Q: The target is a DUF3846 domain-containing protein from Micromonospora, with this sequence: MSGYVVVDVDGTLTHHPATPTSDLIREAVGNWWAMVHLPSGLMGWVDDDGHIKALDYNVVGSVLLMALGAGHMPYAGPVVITGWHPAVEIVELDADREHVVKAVHARVCAALACSAGGDEFADAVRETAALVRSAPRPTITVAVPGGEPS

The starting antibody Fv, numbered sequentially along each chain, is: VH: QVQLVQSGAEVKKPGASVKVSCRASGYGFNDLDASWVRQAPGQGLEWMGWIFESLRKTDYSQKLQGRVTMTTDTSTNTVYMELRTLQSDDTAVYYCARVRVLFRKDGIYYRIEVWGQGTTVTVSS VL: DVVMTQSPLSLPVTLGQPASISCRSSQSLSDDDGEALLNWFQQGPGQSPRRLIYKVSIRASGVPDRFSGSGSGTDFTLKISRVEAEDVGVYYCMQTSKSPSTFGGGTKVEIK

This is the structural model for those sequences.
Amino acid sequence: MSGYVVVDVDGTLTHHPATPTSDLIREAVGNWWAMVHLPSGLMGWVDDDGHIKALDYNVVGSVLLMALGAGHMPYAGPVVITGWHPAVEIVELDADREHVVKAVHARVCAALACSAGGDEFADAVRETAALVRSAPRPTITVAVPGGEPS
Amino acid sequence: QVQLVQSGAEVKKPGASVKVSCRASGYGFNDLDASWVRQAPGQGLEWMGWIFESLRKTDYSQKLQGRVTMTTDTSTNTVYMELRTLQSDDTAVYYCARVRVLFRKDGIYYRIEVWGQGTTVTVSS
Amino acid sequence: DVVMTQSPLSLPVTLGQPASISCRSSQSLSDDDGEALLNWFQQGPGQSPRRLIYKVSIRASGVPDRFSGSGSGTDFTLKISRVEAEDVGVYYCMQTSKSPSTFGGGTKVEIK
């Protein structure tokens, strides 16, 4: 099976068996797609405007991305994961990569369902999730007519 | 927080080459996407090109095409810019800048997020 | 290539007073959705540039509230609501909407 996955802010993973077209990615993450670099023929995508839109940090999505090799930082809003090839760019997840993403997501969710126990991976997941939950939010400031910026 | 540290100042003769390094460090950093910008004495900023290591793509300004090469070394988190066949009007401060690569439905874009401290290159005979 | 024209070239200002810098492009920077990649940088004396505004109007982290950006199409403006001593330097607009990327010629802000 091929396609792409979306991890919503509540942590739910949905697999889409369709080719990840520009319209489908735009529907999931918005007009500007920030790349989240992943090894092994994967790529993550998030809304570049996530902070401006005050999107919630995606705890499960952030831990999943970091476990797959992304930079250690909080990611906001829906997380999209596709395949990646340098010559073609965005491609479908092949069956092996889809399996890996789903398996890591399941381990992340299992670790977060318990306050303790498991292995070193589960401990790292809980520690990372706590850091994401406590990460500061940028202040949103825009000029408004007749008012001060906030 | 990403920081960029560039190699030190260089003095070169016309016809020589220079290779400026730009080392990235900091928490959350995992790519080497960069642009290079130069500034001749008393002049404005001039875009030289970019290297998107994450996409294995480069783009160079037409003025510099054929004389400039941008490369990366992921083992040292370093971006390089090499300018060959130096002329006196290549005297400038050379800046590396970390970029964020962006996608839209119609193409690939970027913005500069962080600037290096600059490297002065002086070309004199 | 998109030519970016800034005005004024030199802007002497009094401390505490507002300042306004114009940046005009030779082509529309707006895409089909009306969005533009127009950025503003400030370069203090003897310093490297620093980011102020991206996507026309979004203030970068750590940039004071007195800076704001606006505009669309071919006309863009950077405003400083109350100029402070550290605001001196040269301000550049830059577009990354079209290839190749281009900078404006700069606007020198200085305290009179």
């Amino acid at each position: 099976m091929s396609g792409y996955v979306v991890v919503d802010v509540d942590g739910t993973l949905t697999h889409h068996p369709a080719t990840p077209t520009s319209d489908l990615i735009r529907e999931a993450v918005g007009n500007w797609w920030a790349m989240v670099h992943l090894p092994s023929g994967l790529m993550g995508w998030v809304d570049d405007d996530g902070h401006i839109k005050a999107l919630d940090y995606n705890v499960v999505g952030s831990v999943l991305l970091m476990a797959l090799g992304a930079g250690h930082m909080p990611y906001a809003g829906p997380v999209v994961i596709t395949g990646w090839h340098p010559a073609v760019e965005i491609v479908e997840l092949d069956a092996d990569r889809e399996h890996v993403v789903k398996a890591v997501h399941a381990r992340v969710c299992a670790a977060l369902a318990c306050s303790a126990g498991g292995d070193e991976f589960a401990d790292a997941v809980r520690e990372t999730a706590a850091l994401v939950r406590s990460a500061p939010r940028p202040t949103i400031t825009v000029a408004v007519p007749g008012g001060e910026p906030s | 927080q990403v920081q960029l540290v560039q190699s030190g100042a260089e003095v070169k003769k016309p016809g020589a080459s220079v290779k400026v390094s730009c080392r990235a460090s900091g928490y959350g950093f995992n790519d080497l996407d960069a642009s290079w910008v130069r500034q001749a004495p008393g002049q404005g900023l001039e875009w030289m090109g970019w290297i998107f290591e994450s996409l294995r793509k480069t783009d160079y300004s037409q003025k510099l095409q054929g004389r400039v090469t941008m490369t990366t070394d992921t083992s040292t988190n370093t971006v390089y810019m090499e300018l060959r066949t130096l002329q006196s009007d290549d005297t400038a401060v050379y800046y590396c800048a970390r970029v964020r690569v962006l996608f839209r439905k119609d193409g690939i874009y970027y913005r500069i997020e962080v600037w290096g401290q600059g490297t002065t290159v002086t070309v004199s005979s | 290539d998109v030519v970016m024209t800034q005005s004024p070239l030199s802007l002497p200002v009094t401390l505490g007073q507002p300042a306004s810098i114009s940046c005009r492009s030779s082509q529309s920077l707006s895409d089909d959705d009306g969005e533009a990649l127009l950025n503003w940088f400030q370069q203090g004396p003897g310093q490297s540039p620093r980011r102020l505004i991206y996507k026309v109007s979004i203030r970068a982290s750590g940039v004071p509230d007195r800076f704001s950006g606006s505009g669309s199409g071919t006309d863009f403006t950077l405003k400083i609501s109350r100029v402070e001593a550290e605001d001196v330097g040269v301000y550049y607009c830059m577009q990354t909407s079209k290839s190749p990327s281009t900078f404006g010629g700069g606007t020198k802000v200085e305290i009179k």

A: All structures and binding effects here are computed predictions, not experimental measurements.

Q: What do heavy Leu102Trp and Arg104Leu do together in CDR-H3?

A: They are predicted to be very harmful. Leu102 originally rests against target Trp32 and Asp48, and Arg104 against Trp32. The mutant has no reliable modelled placement, so its contacts are unknown.

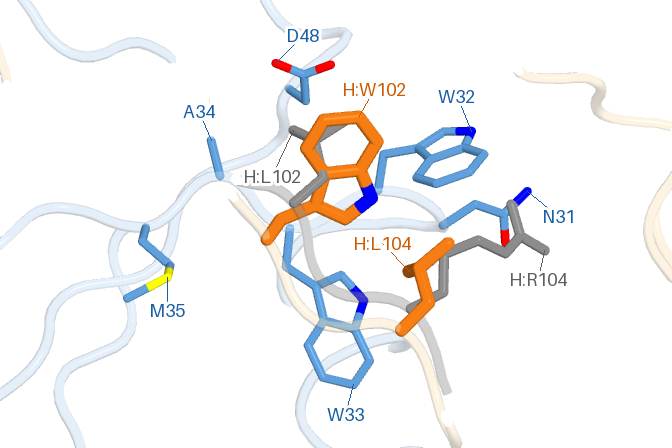
Heavy Leu102Trp and Arg104Leu are overlaid on the earlier pose near target Trp32 and Asp48, with old side chains gray, new ones orange and target residues blue. Throughout, dashed lines are the polar contacts of just the one model drawn; some don't hold up in repeat predictions, and the text doesn't count them.

Q: And heavy Ser54Asn, in CDR-H2?

A: Predicted binding is stronger. Serine only grazes target Met35, His37 and Trp84. Asparagine lies against Met35, His37 and Met43, hydrogen bonds to His37 and makes a backbone hydrogen bond to Trp84, which may mean a snugger fit. This mutant becomes the template.

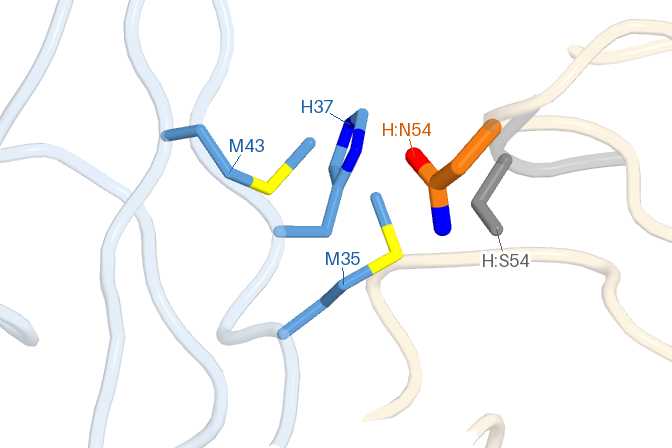
Heavy Ser54Asn is shown with target Met35, His37 and Met43.

Q: What about heavy Phe103Pro?

A: Computed binding goes down sharply. Phe103 contacts target Trp33, Met35 and Trp45, and its backbone hydrogen bonds with that of Trp33. Proline lacks an amide hydrogen and constrains the loop, probably disrupting this pairing, though the mutant's pose is too uncertain to tell.

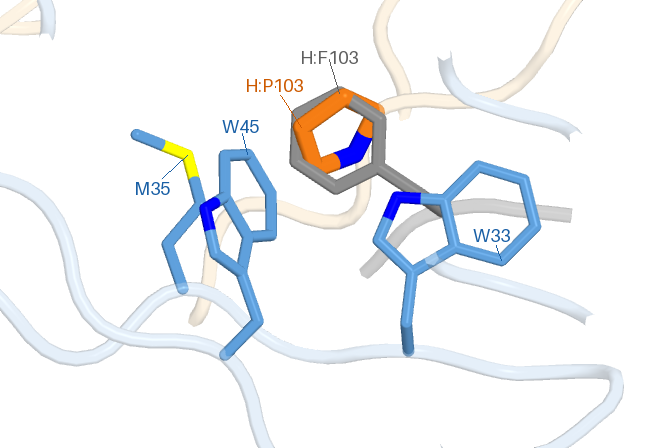
Heavy Phe103Pro is shown with target Trp33, Met35 and Trp45.

Q: How does heavy Asn54Phe fare?

A: The modelled interaction gets weaker. The ring touches target Met35, His37, Met43 and Trp84, but both hydrogen bonds at this position disappear, as does the one from heavy Asn30 to the His37 backbone. Phenylalanine may be too bulky here.

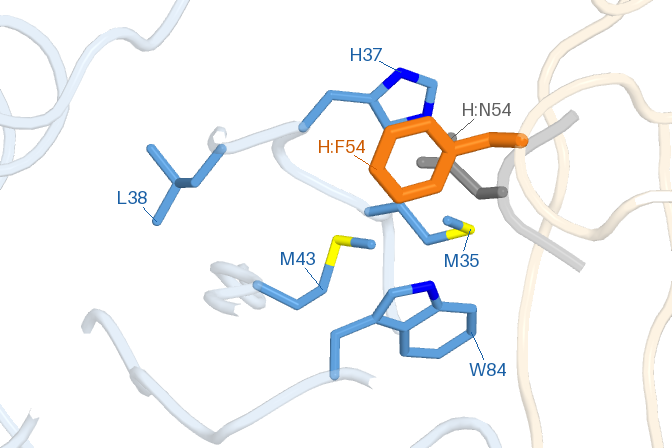
Heavy Asn54Phe is shown with target Met35, His37, Met43 and Trp84.

Q: Suppose heavy Leu55Asn is paired with light Lys55Ser, in CDR-L2?

A: That is predicted to diminish binding greatly, and the antibody shifts position. Heavy 55 trades packing against target Trp84 and Glu89 for a hydrogen bond to Glu89. Light 55 loses its contact with target Trp32 and its salt bridges to Asp48 and Asp49. Either loss could matter.

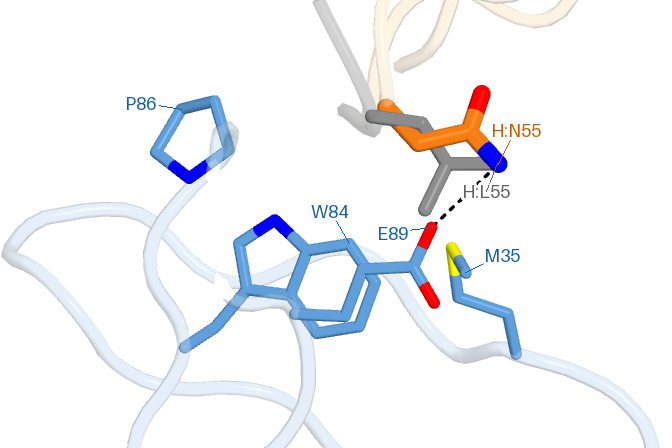
Heavy Leu55Asn is shown with target Met35, Trp84, Pro86 and Glu89.

Q: What follows from heavy Asn54Val with Phe103Val?

A: Predicted binding is much weaker. Val54 cannot form the side-chain hydrogen bond to target His37, while Val103 keeps phenylalanine's partners. A short, branched side chain may cover target Trp33 and Trp45 poorly, but the contacts leave the size of the drop unexplained.

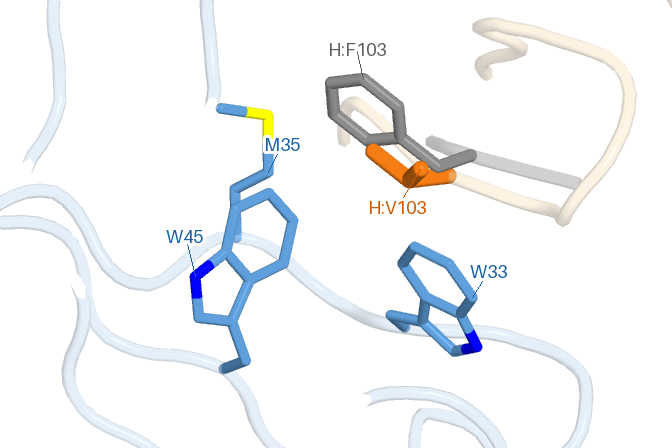
Heavy Phe103Val is shown with target Trp33, Met35 and Trp45.

Q: And heavy Arg56Lys with Phe103Gln?

A: Computed binding falls a long way. Lys56, like arginine, sits against target Pro86. Gln103 keeps the backbone pairing but loses target Met35, and heavy Asn54 loses its bond to Trp84. A polar amide plausibly suits the tryptophan-rich surface badly, although neither replacement is isolated.

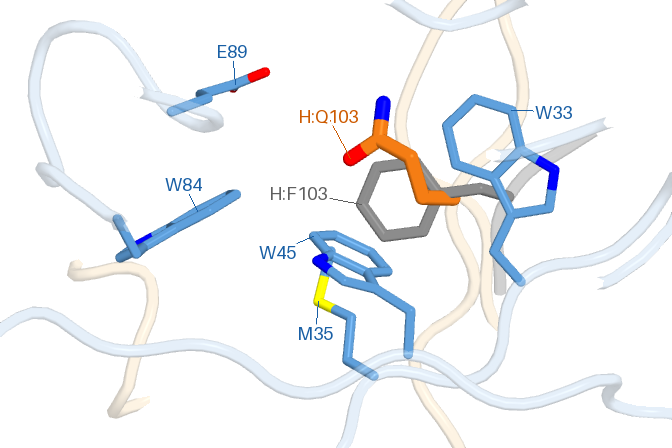
Heavy Phe103Gln is shown with target Trp33, Met35, Trp45, Trp84 and Glu89.

Q: What about heavy Lys57Tyr with Phe103Tyr?

A: The pair is predicted to be harmless, with no clear gain. Position 57, in CDR-H2, gives up its salt bridge to target Glu89. Tyr103 retains the old contacts, adds target Trp84, Glu89 and Ile90, and hydrogen bonds to Glu89. These effects may cancel, and the template stays.

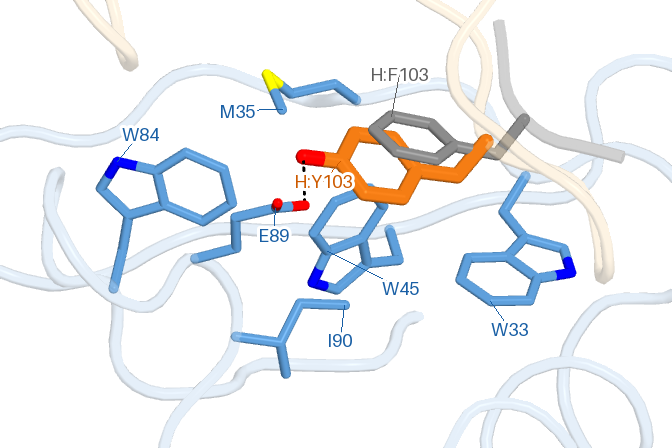
Heavy Phe103Tyr is shown with target Trp33, Trp45, Trp84, Glu89 and Ile90.

Q: How do heavy Arg56Glu and Phe103Met fare?

A: They are predicted to boost binding, and both enter the template. Glu56 still touches target Pro86. Flexible, nonpolar Met103 keeps target Trp33 and Trp45, exchanging Met35 for Glu89 and Ile90. Heavy Gly28 and Val101 gain backbone hydrogen bonds with target His72 and Met35, respectively, while heavy Arg100 loses a salt bridge to Asp48. The credit cannot be divided between the replacements.

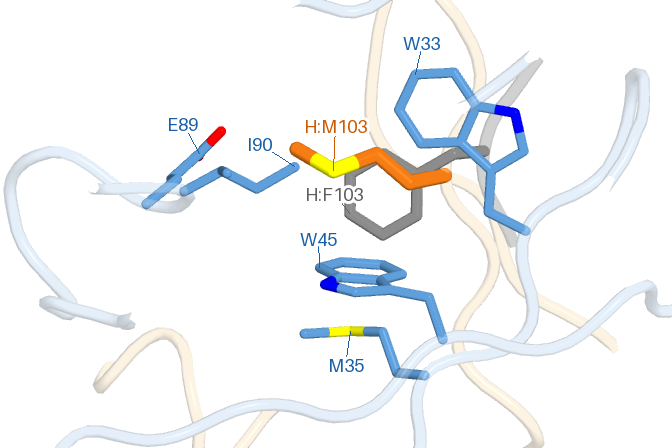
Heavy Phe103Met is shown with target Trp33, Trp45, Glu89 and Ile90.

Q: And heavy Phe29Tyr, in CDR-H1, with light Ile58Met, in CDR-L2?

A: Computed binding goes down. Heavy 29 still only brushes target Gly71, light 58 still meets target Ile52, and heavy Arg100 even regains its salt bridge. The contacts do not explain the decline.

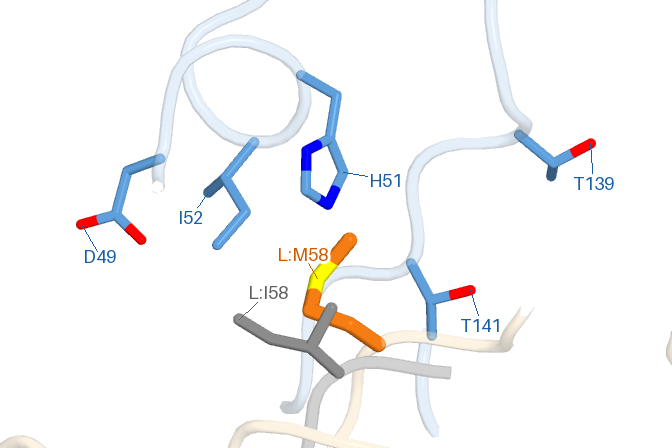
Light Ile58Met is shown with target Asp49, His51 and Ile52.

Q: What does heavy Asn54Ala do?

A: Predicted binding is about the same, so asparagine stays. Alanine gives up target His37 and Met43 but packs against Trp84 and keeps the backbone bond to it. The His37 hydrogen bond thus seems dispensable in this template, and cannot by itself explain asparagine's advantage over serine.

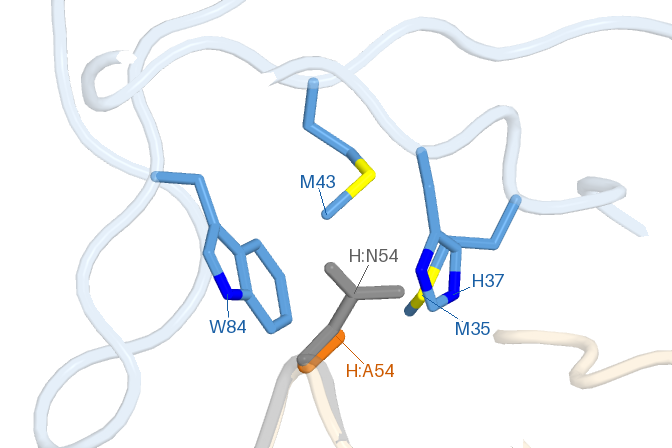
Heavy Asn54Ala is shown with target Met35, His37, Met43 and Trp84.

Q: What about heavy Gly107Lys, in CDR-H3, with light Ile58Asn?

A: The modelled interaction gets stronger, and the template takes both. Like glycine, Lys107 has no lasting target contact, and Asn58 stays against target Ile52. The benefit may be indirect: heavy Asp106 bonds to target Ser22, Arg100 pairs with Asp48, and Met103 trades Glu89 for Trp84. Like-charge encounters also vanish, between heavy Lys105 and target Arg26 and between light Glu35 and target Asp49.

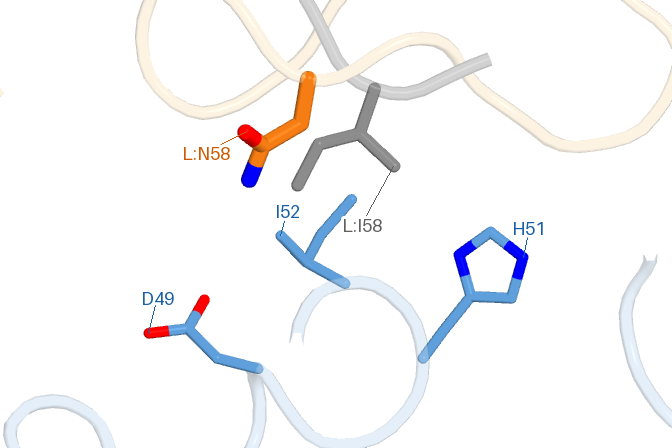
Light Ile58Asn is shown with target Asp49, His51 and Ile52.

Q: And heavy Tyr27Thr, in CDR-H1, with Arg104Val?

A: These are predicted to be severely harmful, and the pose moves. Tyr27 lies along target His72, Met73 and Pro74 and bonds to the His72 backbone, all of which the shorter threonine loses. Val104 still touches target Trp32 but lacks arginine's hydrogen bond to the Asn31 backbone.

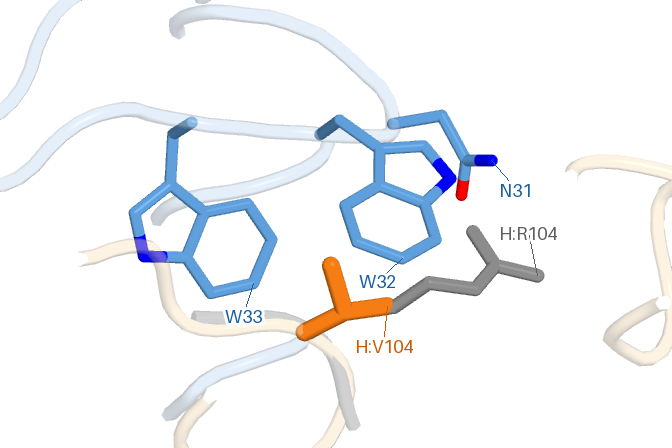
Heavy Arg104Val is shown with target Asn31, Trp32 and Trp33.

Q: What does heavy Arg104Leu do alone?

A: Computed binding drops steeply. Leucine touches target Asn31 and Trp32, but the hydrogen bond goes, as does heavy Arg100's salt bridge to Asp48. Nonpolar packing apparently cannot substitute for arginine's charged, hydrogen-bonding tip, which fits the earlier mutants at this position.

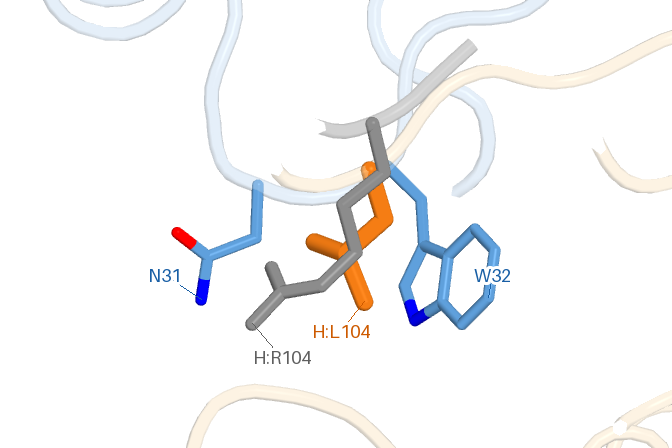
Heavy Arg104Leu is shown with target Asn31 and Trp32.

Q: And light Lys55Thr?

A: Predicted binding is far weaker. Lysine lies against target Trp32 and forms salt bridges with Asp48 and Asp49. Threonine loses both bridges and hardly reaches Trp32. Length and positive charge both seem to matter, consistent with the serine mutant.

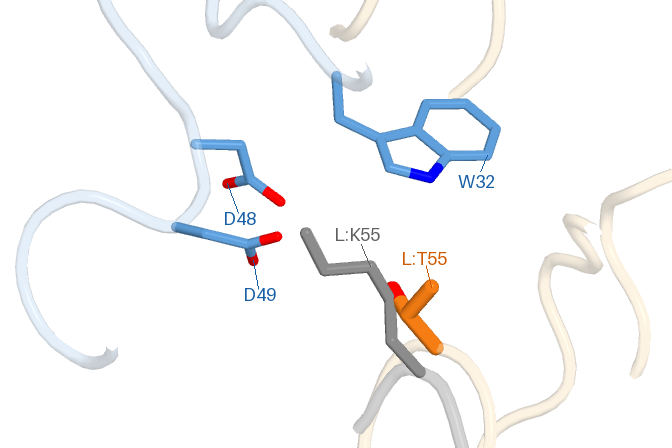
Light Lys55Thr is shown with target Trp32, Asp48 and Asp49.

Q: What about heavy Met103Val with Tyr109Met?

A: The modelled interaction gets much weaker. Val103 no longer reaches target Trp84 or Ile90. Met109 still touches target Trp32, though without an aromatic ring, and heavy Asn30 loses target His37, Ala70 and Gly71. Valine at 103 is again suspect, but is never tested alone.

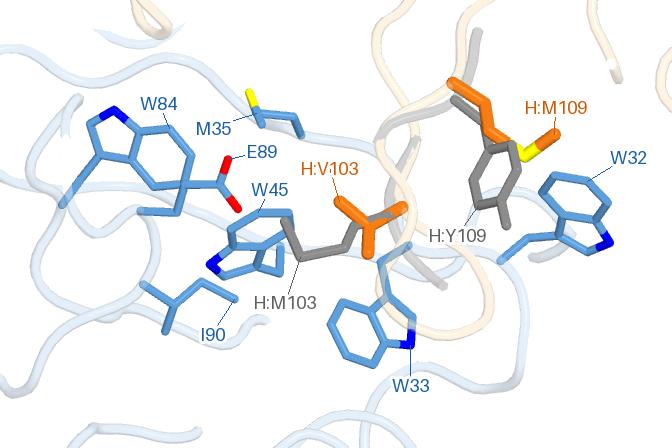
Heavy Met103Val and Tyr109Met are shown with target Trp32, Trp33, Trp45, Trp84 and Ile90.

Q: Which design is best overall?

A: The template carrying heavy Ser54Asn, Arg56Glu, Phe103Met and Gly107Lys with light Ile58Asn. Its predicted binding is far stronger than the starting design's, with a confidently modelled interface.

Its sequence is: VH: QVQLVQSGAEVKKPGASVKVSCRASGYGFNDLDASWVRQAPGQGLEWMGWIFENLEKTDYSQKLQGRVTMTTDTSTNTVYMELRTLQSDDTAVYYCARVRVLMRKDKIYYRIEVWGQGTTVTVSS VL: DVVMTQSPLSLPVTLGQPASISCRSSQSLSDDDGEALLNWFQQGPGQSPRRLIYKVSNRASGVPDRFSGSGSGTDFTLKISRVEAEDVGVYYCMQTSKSPSTFGGGTKVEIK

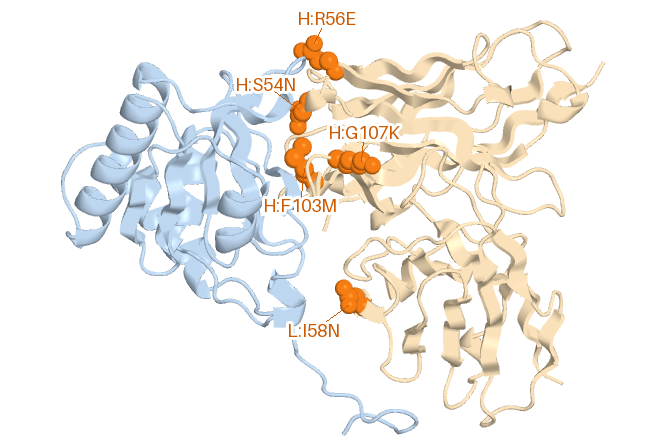
The final complex shows the target in pale blue, the antibody in pale orange and the changed side chains as orange spheres.

Q: What does this target want from a binder?

A: The predictions favor a CDR-H3 that pairs its backbone with target Trp33 and Met35, with a sizeable, largely nonpolar side chain at heavy 103: methionine, phenylalanine or perhaps tyrosine. Around target Trp32, they most clearly favor heavy Arg104, bonding to Asn31, and light Lys55, bridging Asp48 and Asp49. Heavy 54 suits asparagine or alanine. Heavy Tyr27, Leu55, Leu102 and Tyr109 also supply packing, though the evidence for keeping them comes only from paired replacements.

The predictions argue against proline at heavy 103, and less certainly valine or glutamine there. They also disfavor a bulky ring at heavy 54, aliphatic residues at heavy 104, and short, uncharged ones at light 55.